# Side chains at the interface of a minibinder and a TusA family sulfurtransferase

## The starting design

The starting design is a helical minibinder of 89 residues that lays helices 1 and 3 against its target, a TusA family sulfurtransferase from Piscirickettsiaceae. Every structure and binding effect described here is predicted by computation, not measured.

Target sequence: MPSIKEHNPKEIIDATGLKCPMPVIKLQQAVRKLAEGEIVSIIFTDPGAEKDIKMWSKINRHHVIESLEEQTQALTSYQIFIKVKSTS

Starting binder sequence: SEEEEELREELEAMIMLAEIVHRYASELRSPQRREFLEFYEKFLSLAEEIINDPDNIPERLEELKKIFDDLMDLLDALYEGAEEGEENN

Structure prediction before any mutation:
Amino acid sequence: MPSIKEHNPKEIIDATGLKCPMPVIKLQQAVRKLAEGEIVSIIFTDPGAEKDIKMWSKINRHHVIESLEEQTQALTSYQIFIKVKSTS
Amino acid sequence: SEEEEELREELEAMIMLAEIVHRYASELRSPQRREFLEFYEKFLSLAEEIINDPDNIPERLEELKKIFDDLMDLLDALYEGAEEGEENN
Repeated sequence: MPSIKEHNPKEIIDATGLKCPMPVIKLQQAVRKLAEGEIVSIIFTDPGAEKDIKMWSKINRHHVIESLEEQTQALTSYQIFIKVKSTS
Repeated sequence: SEEEEELREELEAMIMLAEIVHRYASELRSPQRREFLEFYEKFLSLAEEIINDPDNIPERLEELKKIFDDLMDLLDALYEGAEEGEENN
């Protein structure tokens, strides 16, 4: 079971139970408070949010470090780690 | 070139994500809904121009990104208003 603190993220976003596009909204809000090179992690349960998060990351040129899937108690959750790039 | 391919991929991603958030925004009861829809119209109009006249993709894409960023800023306001009204019971 991977650790929530893997990659030592500056912030860990709980987006479990939220449907698209809400996980991306929370990610955007958190990243505004972070500097280039800092790492954020987002945990979510809607499998459609993975695509939204990756598109948003491409548009803003952030780096997706790792995507993980985890089973907890009867639910599948997902976690993505993103390294913040400078805005251009 | 590699740069041109990346710019086209960014354009495609912007269009796809804007469409997704537009569907969400269209269903909300938020004061910012009307403003979001107006910006989305501007976004689509410029995106269509870029598709039909690709000669100035780098410069025009920069312009499109500014509108896209405004859309995402308005989405934050829409979401905050919807969050107050979306208690599960």

On binder helix 1, Ala13, Met14, Met16 and Leu17 cover a largely hydrophobic target patch around Met55, Trp56 and Ile59. Just before them, Glu9 and Glu10 form salt bridges with the target's Lys58 and Arg61, respectively. Farther along, Val21 and Tyr24 meet target Pro21, with Tyr24 also reaching Met22.

From binder helix 3, Lys65 and Phe68 rest on target Ile59, and Lys65 hydrogen-bonds to Asn60. The binder's Asp73 pairs with target Arg32, Leu75 lies against Ile25, and Tyr79 against Met22.

Each candidate adds substitutions to the incumbent, the best design so far, and is compared with it.

## Around the target's Lys58 and Arg61

The first candidate, E9G, is predicted to bind far worse than the starting design. Binder Glu9 pairs with target Lys58, whereas the glycine variant has no reliable bound arrangement to inspect. Glycine removes the side chain and is also poor at sustaining a helix, so the loss need not come from the missing charge. The starting design stays.

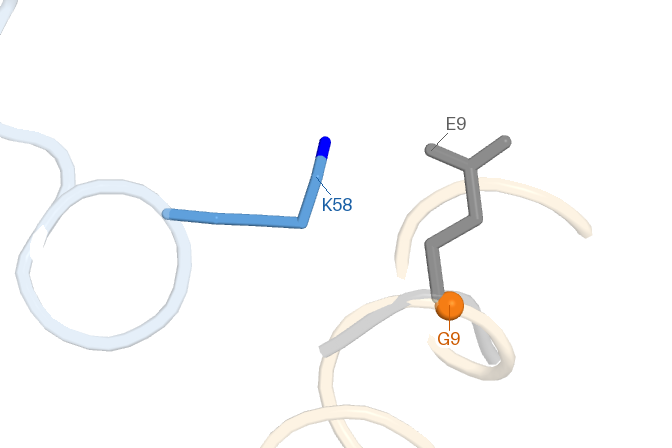
E9G beside target Lys58, with the variant laid onto the earlier design's pose; in close-ups the old side chain is gray, the new one orange and target residues blue. Each close-up shows one of several predicted models, with close polar atoms joined by dashes; the discussion ignores those that don't recur across predictions.

With E9Q and F68Y together, computed binding goes down sharply. Glutamine removes the charge facing target Lys58, while tyrosine adds a hydroxyl to the helix 3 ring that lies on target Ile59. A hydroxyl is costly to bury without a partner, but the placement of this variant is uncertain, and this candidate alone cannot separate the two substitutions.

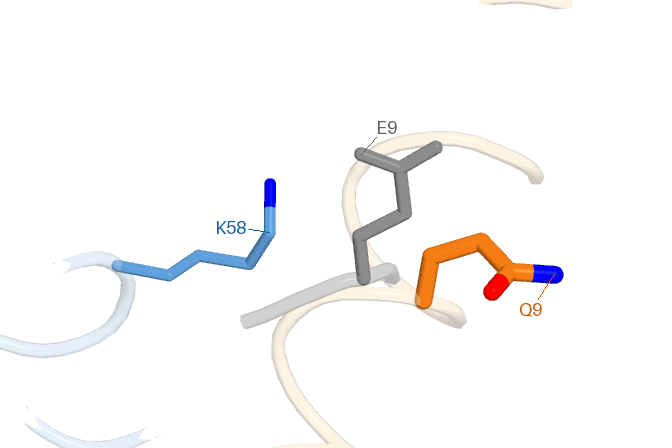
E9Q near target Lys58, with the variant overlaid on the earlier design's pose.

E10Q with M16Y scores about level with the incumbent and is not kept. Binder Gln10 replaces the salt bridge to target Arg61 with hydrogen bonds to Arg61 and the backbone of Ile59. Binder Tyr16 retains methionine's contact with target Met55, reaches Lys51 and hydrogen-bonds to Asp52, while binder Leu17 loses Met55. The gains and losses may roughly cancel.

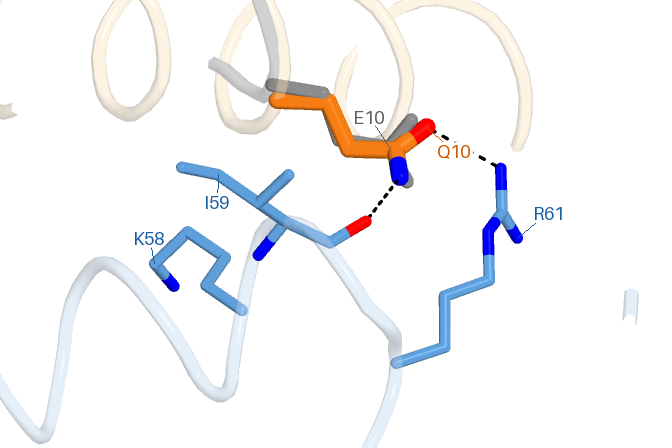
E10Q with target Lys58, Ile59 and Arg61.

Combining E9D and E10P is predicted to diminish binding. Both salt bridges disappear: the shorter Asp9 finds no lasting partner, and Pro10 only grazes target Ile59. Proline lacks the backbone NH that a helix uses for hydrogen bonding, so it may also distort helix 1, though its share of the loss is not isolated.

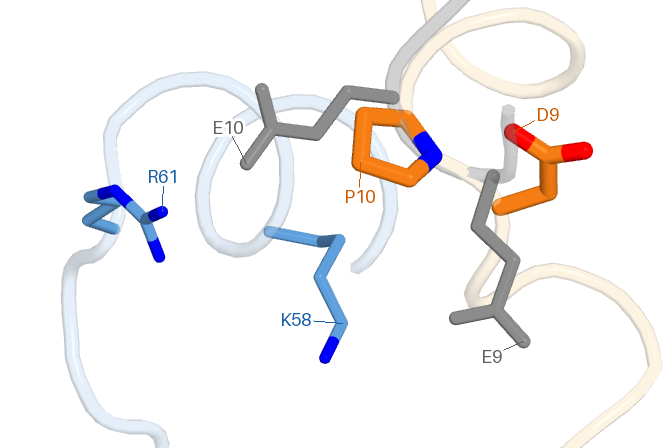
E10P and E9D with target Lys58 and Arg61.

The candidate carrying E9M and L75N is predicted to bind much worse. Methionine cannot form a salt bridge with target Lys58, and asparagine puts a small polar group where binder Leu75 covers target Ile25. Losing that hydrophobic cover is a plausible cause, but both positions change and no dependable complex emerges.

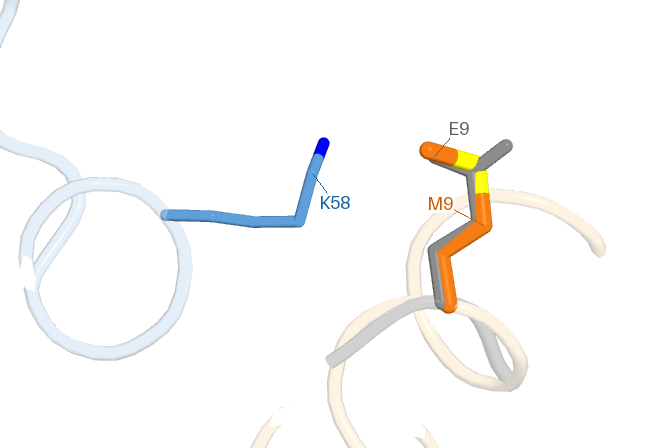
E9M near target Lys58, with the variant superimposed on the earlier design's pose.

E9Q alone leaves computed binding essentially unchanged, and the starting design remains the incumbent. Binder Gln9 only brushes target Lys58, so the salt bridge appears dispensable. This casts light on earlier results. The drop with E9Q and F68Y probably involves Tyr68, alone or in combination, and the drop with E9G more likely reflects glycine itself than the loss of charge.

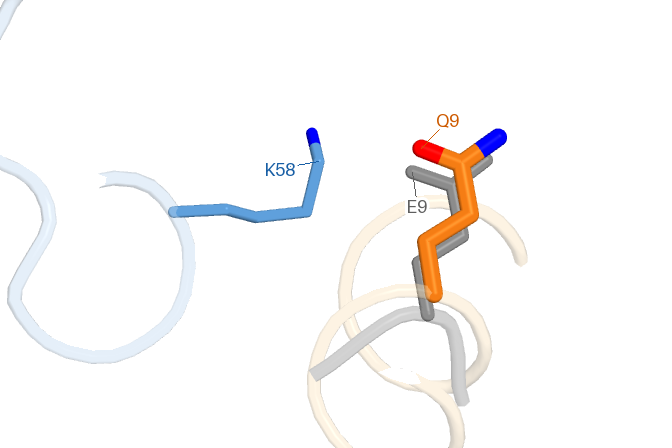
E9Q and target Lys58.

## A binder loop and the two contact helices

R29K makes no appreciable difference to predicted binding. Position 29 sits in a binder loop, where neither arginine nor lysine keeps hold of the target. The swap preserves the positive charge and is not carried forward.

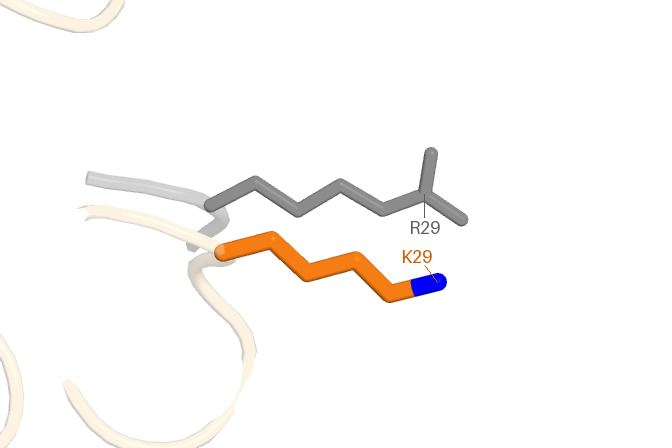
R29K, with no target residue close enough to be drawn.

Computed binding falls steeply when L17A is paired with L75E. Binder Leu17 spans target Asp52, Met55, Trp56 and Ile59, a reach that alanine's methyl group cannot match. Glutamate at 75 brings a charge to the site facing target Ile25. The variant cannot be placed with confidence, and either substitution could be responsible, since each removes a leucine from a hydrophobic contact.

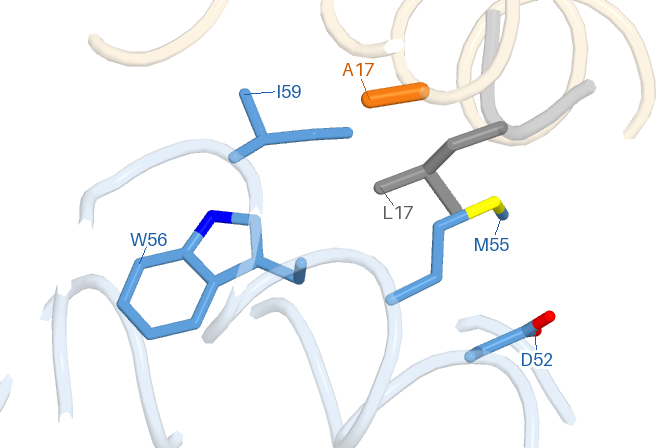
L17A with target Asp52, Met55, Trp56 and Ile59.

E80R is predicted to boost binding, and this candidate becomes the incumbent. On helix 3, Glu80 has no persistent target contact, and Arg80 makes only a glancing one with target Gln29. Elsewhere, binder Tyr24 trades target Met22 for Cys20, and binder Tyr79 gains target Pro21 as Val21 loses it. The charge reversal may alter the electrostatics or seating of this very acidic binder, but the contacts do not clearly explain the gain.

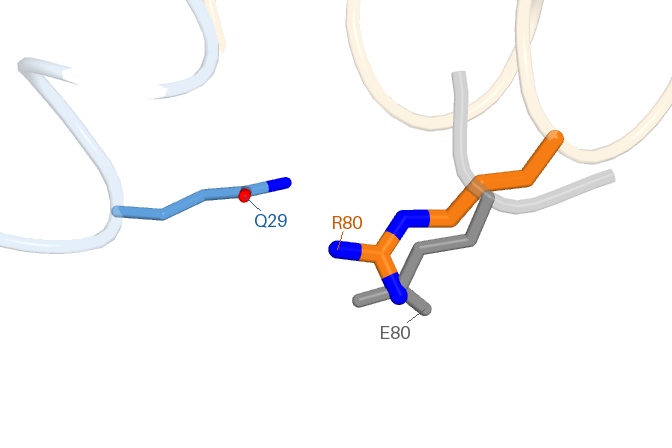
E80R and target Gln29.

Adding A13L yields a score close to the new incumbent's. Binder Leu13 touches the same target residues that Ala13 does in the incumbent: Met55, Lys58 and Ile59. Binder Tyr24 also picks up target Asp52. There seems to be room for a larger side chain but little reward for it, and Ala13 stays.

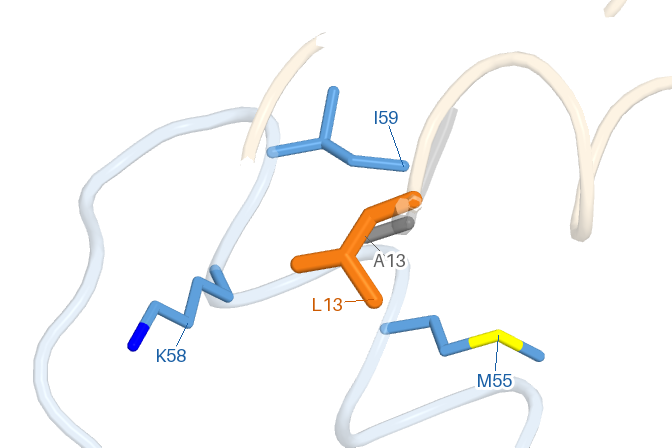
A13L with target Met55, Lys58 and Ile59.

## Helix 3 and the target surface from Pro21 to Arg32

D69L is predicted to bind about as well as the incumbent and is set aside. Binder Asp69 skims target Asn60, whereas Leu69 leans on target Gln28 and forms a backbone hydrogen bond with it. Helix 1 gains contacts with target Pro21 and Met22, but binder Leu17 loses Ile59 and Lys65 lets go of Asn60. Contact appears to be redistributed with no net benefit.

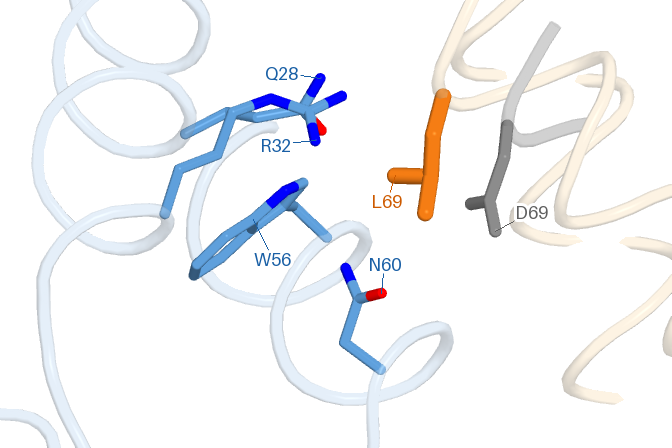
D69L with target Gln28, Arg32, Trp56 and Asn60.

M14L with D73Y scores far below the incumbent. On helix 1, Leu14 still meets target Ile59, as methionine does. On helix 3, Tyr73 gives up aspartate's salt bridge to target Arg32 and finds no stable replacement. Binder Ala13 also loses Ile59, and Lys65 shifts from Asn60 to the Ile59 backbone. New contacts from binder Tyr24 to Asp52 and Met72 to Ile25 apparently do not compensate. The lost salt bridge is the most obvious suspect, although the branched Leu14 could also contribute.

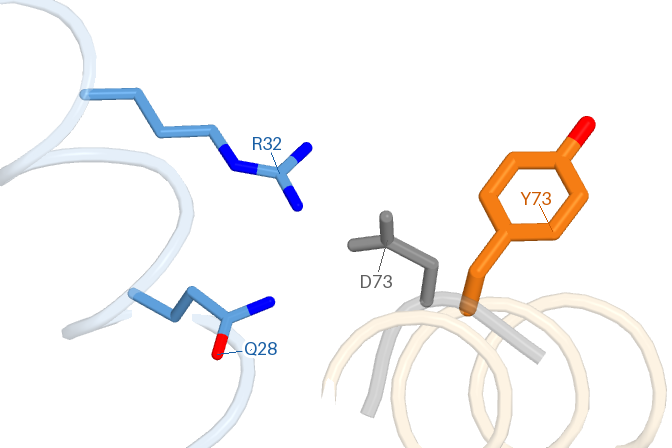
D73Y with target Gln28 and Arg32.

Computed binding holds roughly steady with Y79L. In the incumbent, binder Tyr79 covers target Pro21, Met22 and Ile25, while leucine reaches only Met22. The ring's wider coverage therefore seems to add little, but with nothing gained, Tyr79 is retained.

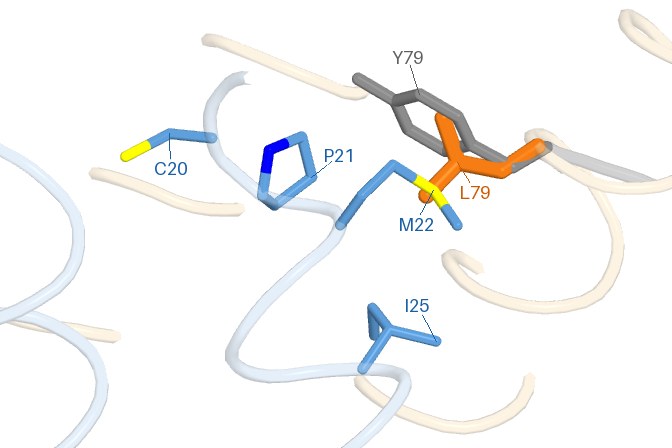
Y79L with target Cys20, Pro21, Met22 and Ile25.

## The Arg61 edge and the Ile25 patch

E10R and D69N together have little effect on predicted binding, and neither is adopted. Binder Arg10 replaces the salt bridge with a positive charge close to target Arg61, yet it lies along Lys58 and Arg61 and hydrogen-bonds to the Ile59 backbone. Binder Glu6, a helical turn away, now pairs with Arg61, which may offset the repulsion. Binder Ile20 gains target Met55, and Asn69 loses aspartate's faint touch on Asn60.

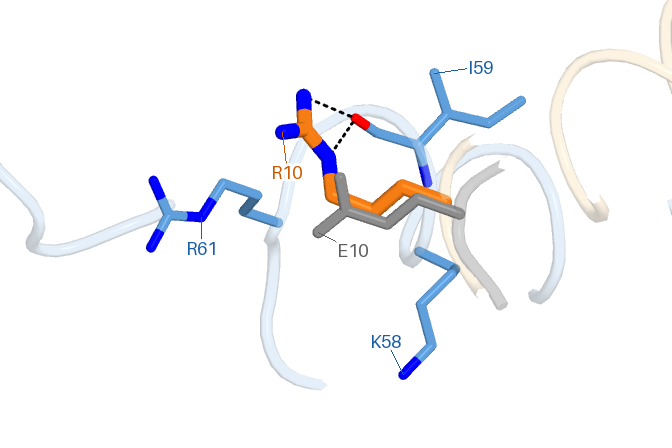
E10R with target Lys58, Ile59 and Arg61.

E10I with M72L is predicted to bind better, and both substitutions join E80R in a new incumbent. Binder Ile10 rests against target Lys58 and Arg61, whose long side chains offer nonpolar surface below their charged tips, and Glu6 again supplies the salt bridge to Arg61. On helix 3, Leu72 keeps methionine's contact with target Gln28 and adds Ile25.

Binder Ile20 and Val21 also gain target Pro21, while Tyr79 loses Pro21 and Ile25, and Asp76 loses a hydrogen bond to Gln29. Better hydrophobic packing is a reasonable explanation, but neither substitution is tested alone, so the credit belongs to the pair.

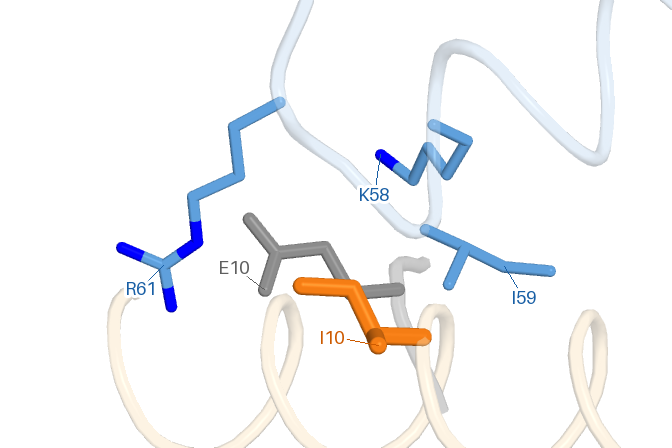
E10I with target Lys58, Ile59 and Arg61.

L75F scores about the same as this incumbent and is not kept. Binder Phe75 covers target Pro21, Met22 and Ile25, just as leucine does. Binder Asp69 and Asp76 gain hydrogen bonds to target Gln28 and Gln29, while helix 1 sheds contacts with Pro21, Met22 and Met55. The site appears to accept either hydrophobic shape.

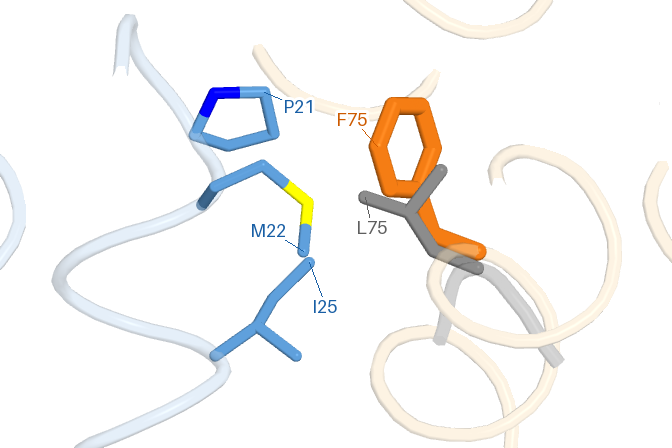
L75F with target Pro21, Met22 and Ile25.

## What this target wants from a binder

The best design overall carries E10I, M72L and E80R. It is predicted to bind better than the starting design, and its interface is modelled with confidence.

Final binder sequence: SEEEEELREILEAMIMLAEIVHRYASELRSPQRREFLEFYEKFLSLAEEIINDPDNIPERLEELKKIFDDLLDLLDALYRGAEEGEENN

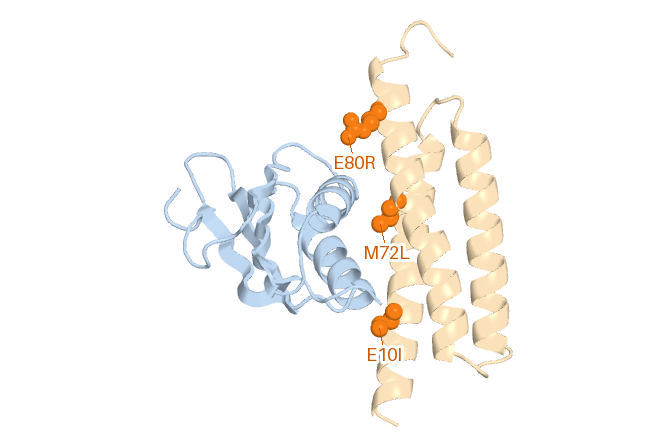
The whole final complex, with the target pale blue, the binder pale orange and the side chains that differ from the start as orange spheres.

The predictions favor hydrophobic cover over two target patches. Binder Ala13, Met14, Met16, Leu17 and Phe68 cover the one around Met55, Trp56 and Ile59. Binder Ile20, Val21, Tyr24, Leu72, Leu75 and Tyr79 cover the one formed by Pro21, Met22 and Ile25. Size is flexible in places: leucine is tolerated at binder positions 13 and 79, and phenylalanine at 75.

Around the rim, the predictions favor keeping binder Asp73 opposite target Arg32, and the final model retains Lys65 beside Asn60. Charge matters less at binder positions 9 and 10. Glutamine serves about as well as glutamate at 9, and isoleucine at 10, tested with Leu72, suits the target's Lys58 and Arg61 while Glu6 provides a salt bridge. Arginine is favored over glutamate at 80 despite little direct contact.

The predictions argue against glycine at binder position 9 and, on evidence from paired substitutions only, against proline at 10, alanine at 17, tyrosine at 68 or 73, and polar or charged side chains at 75.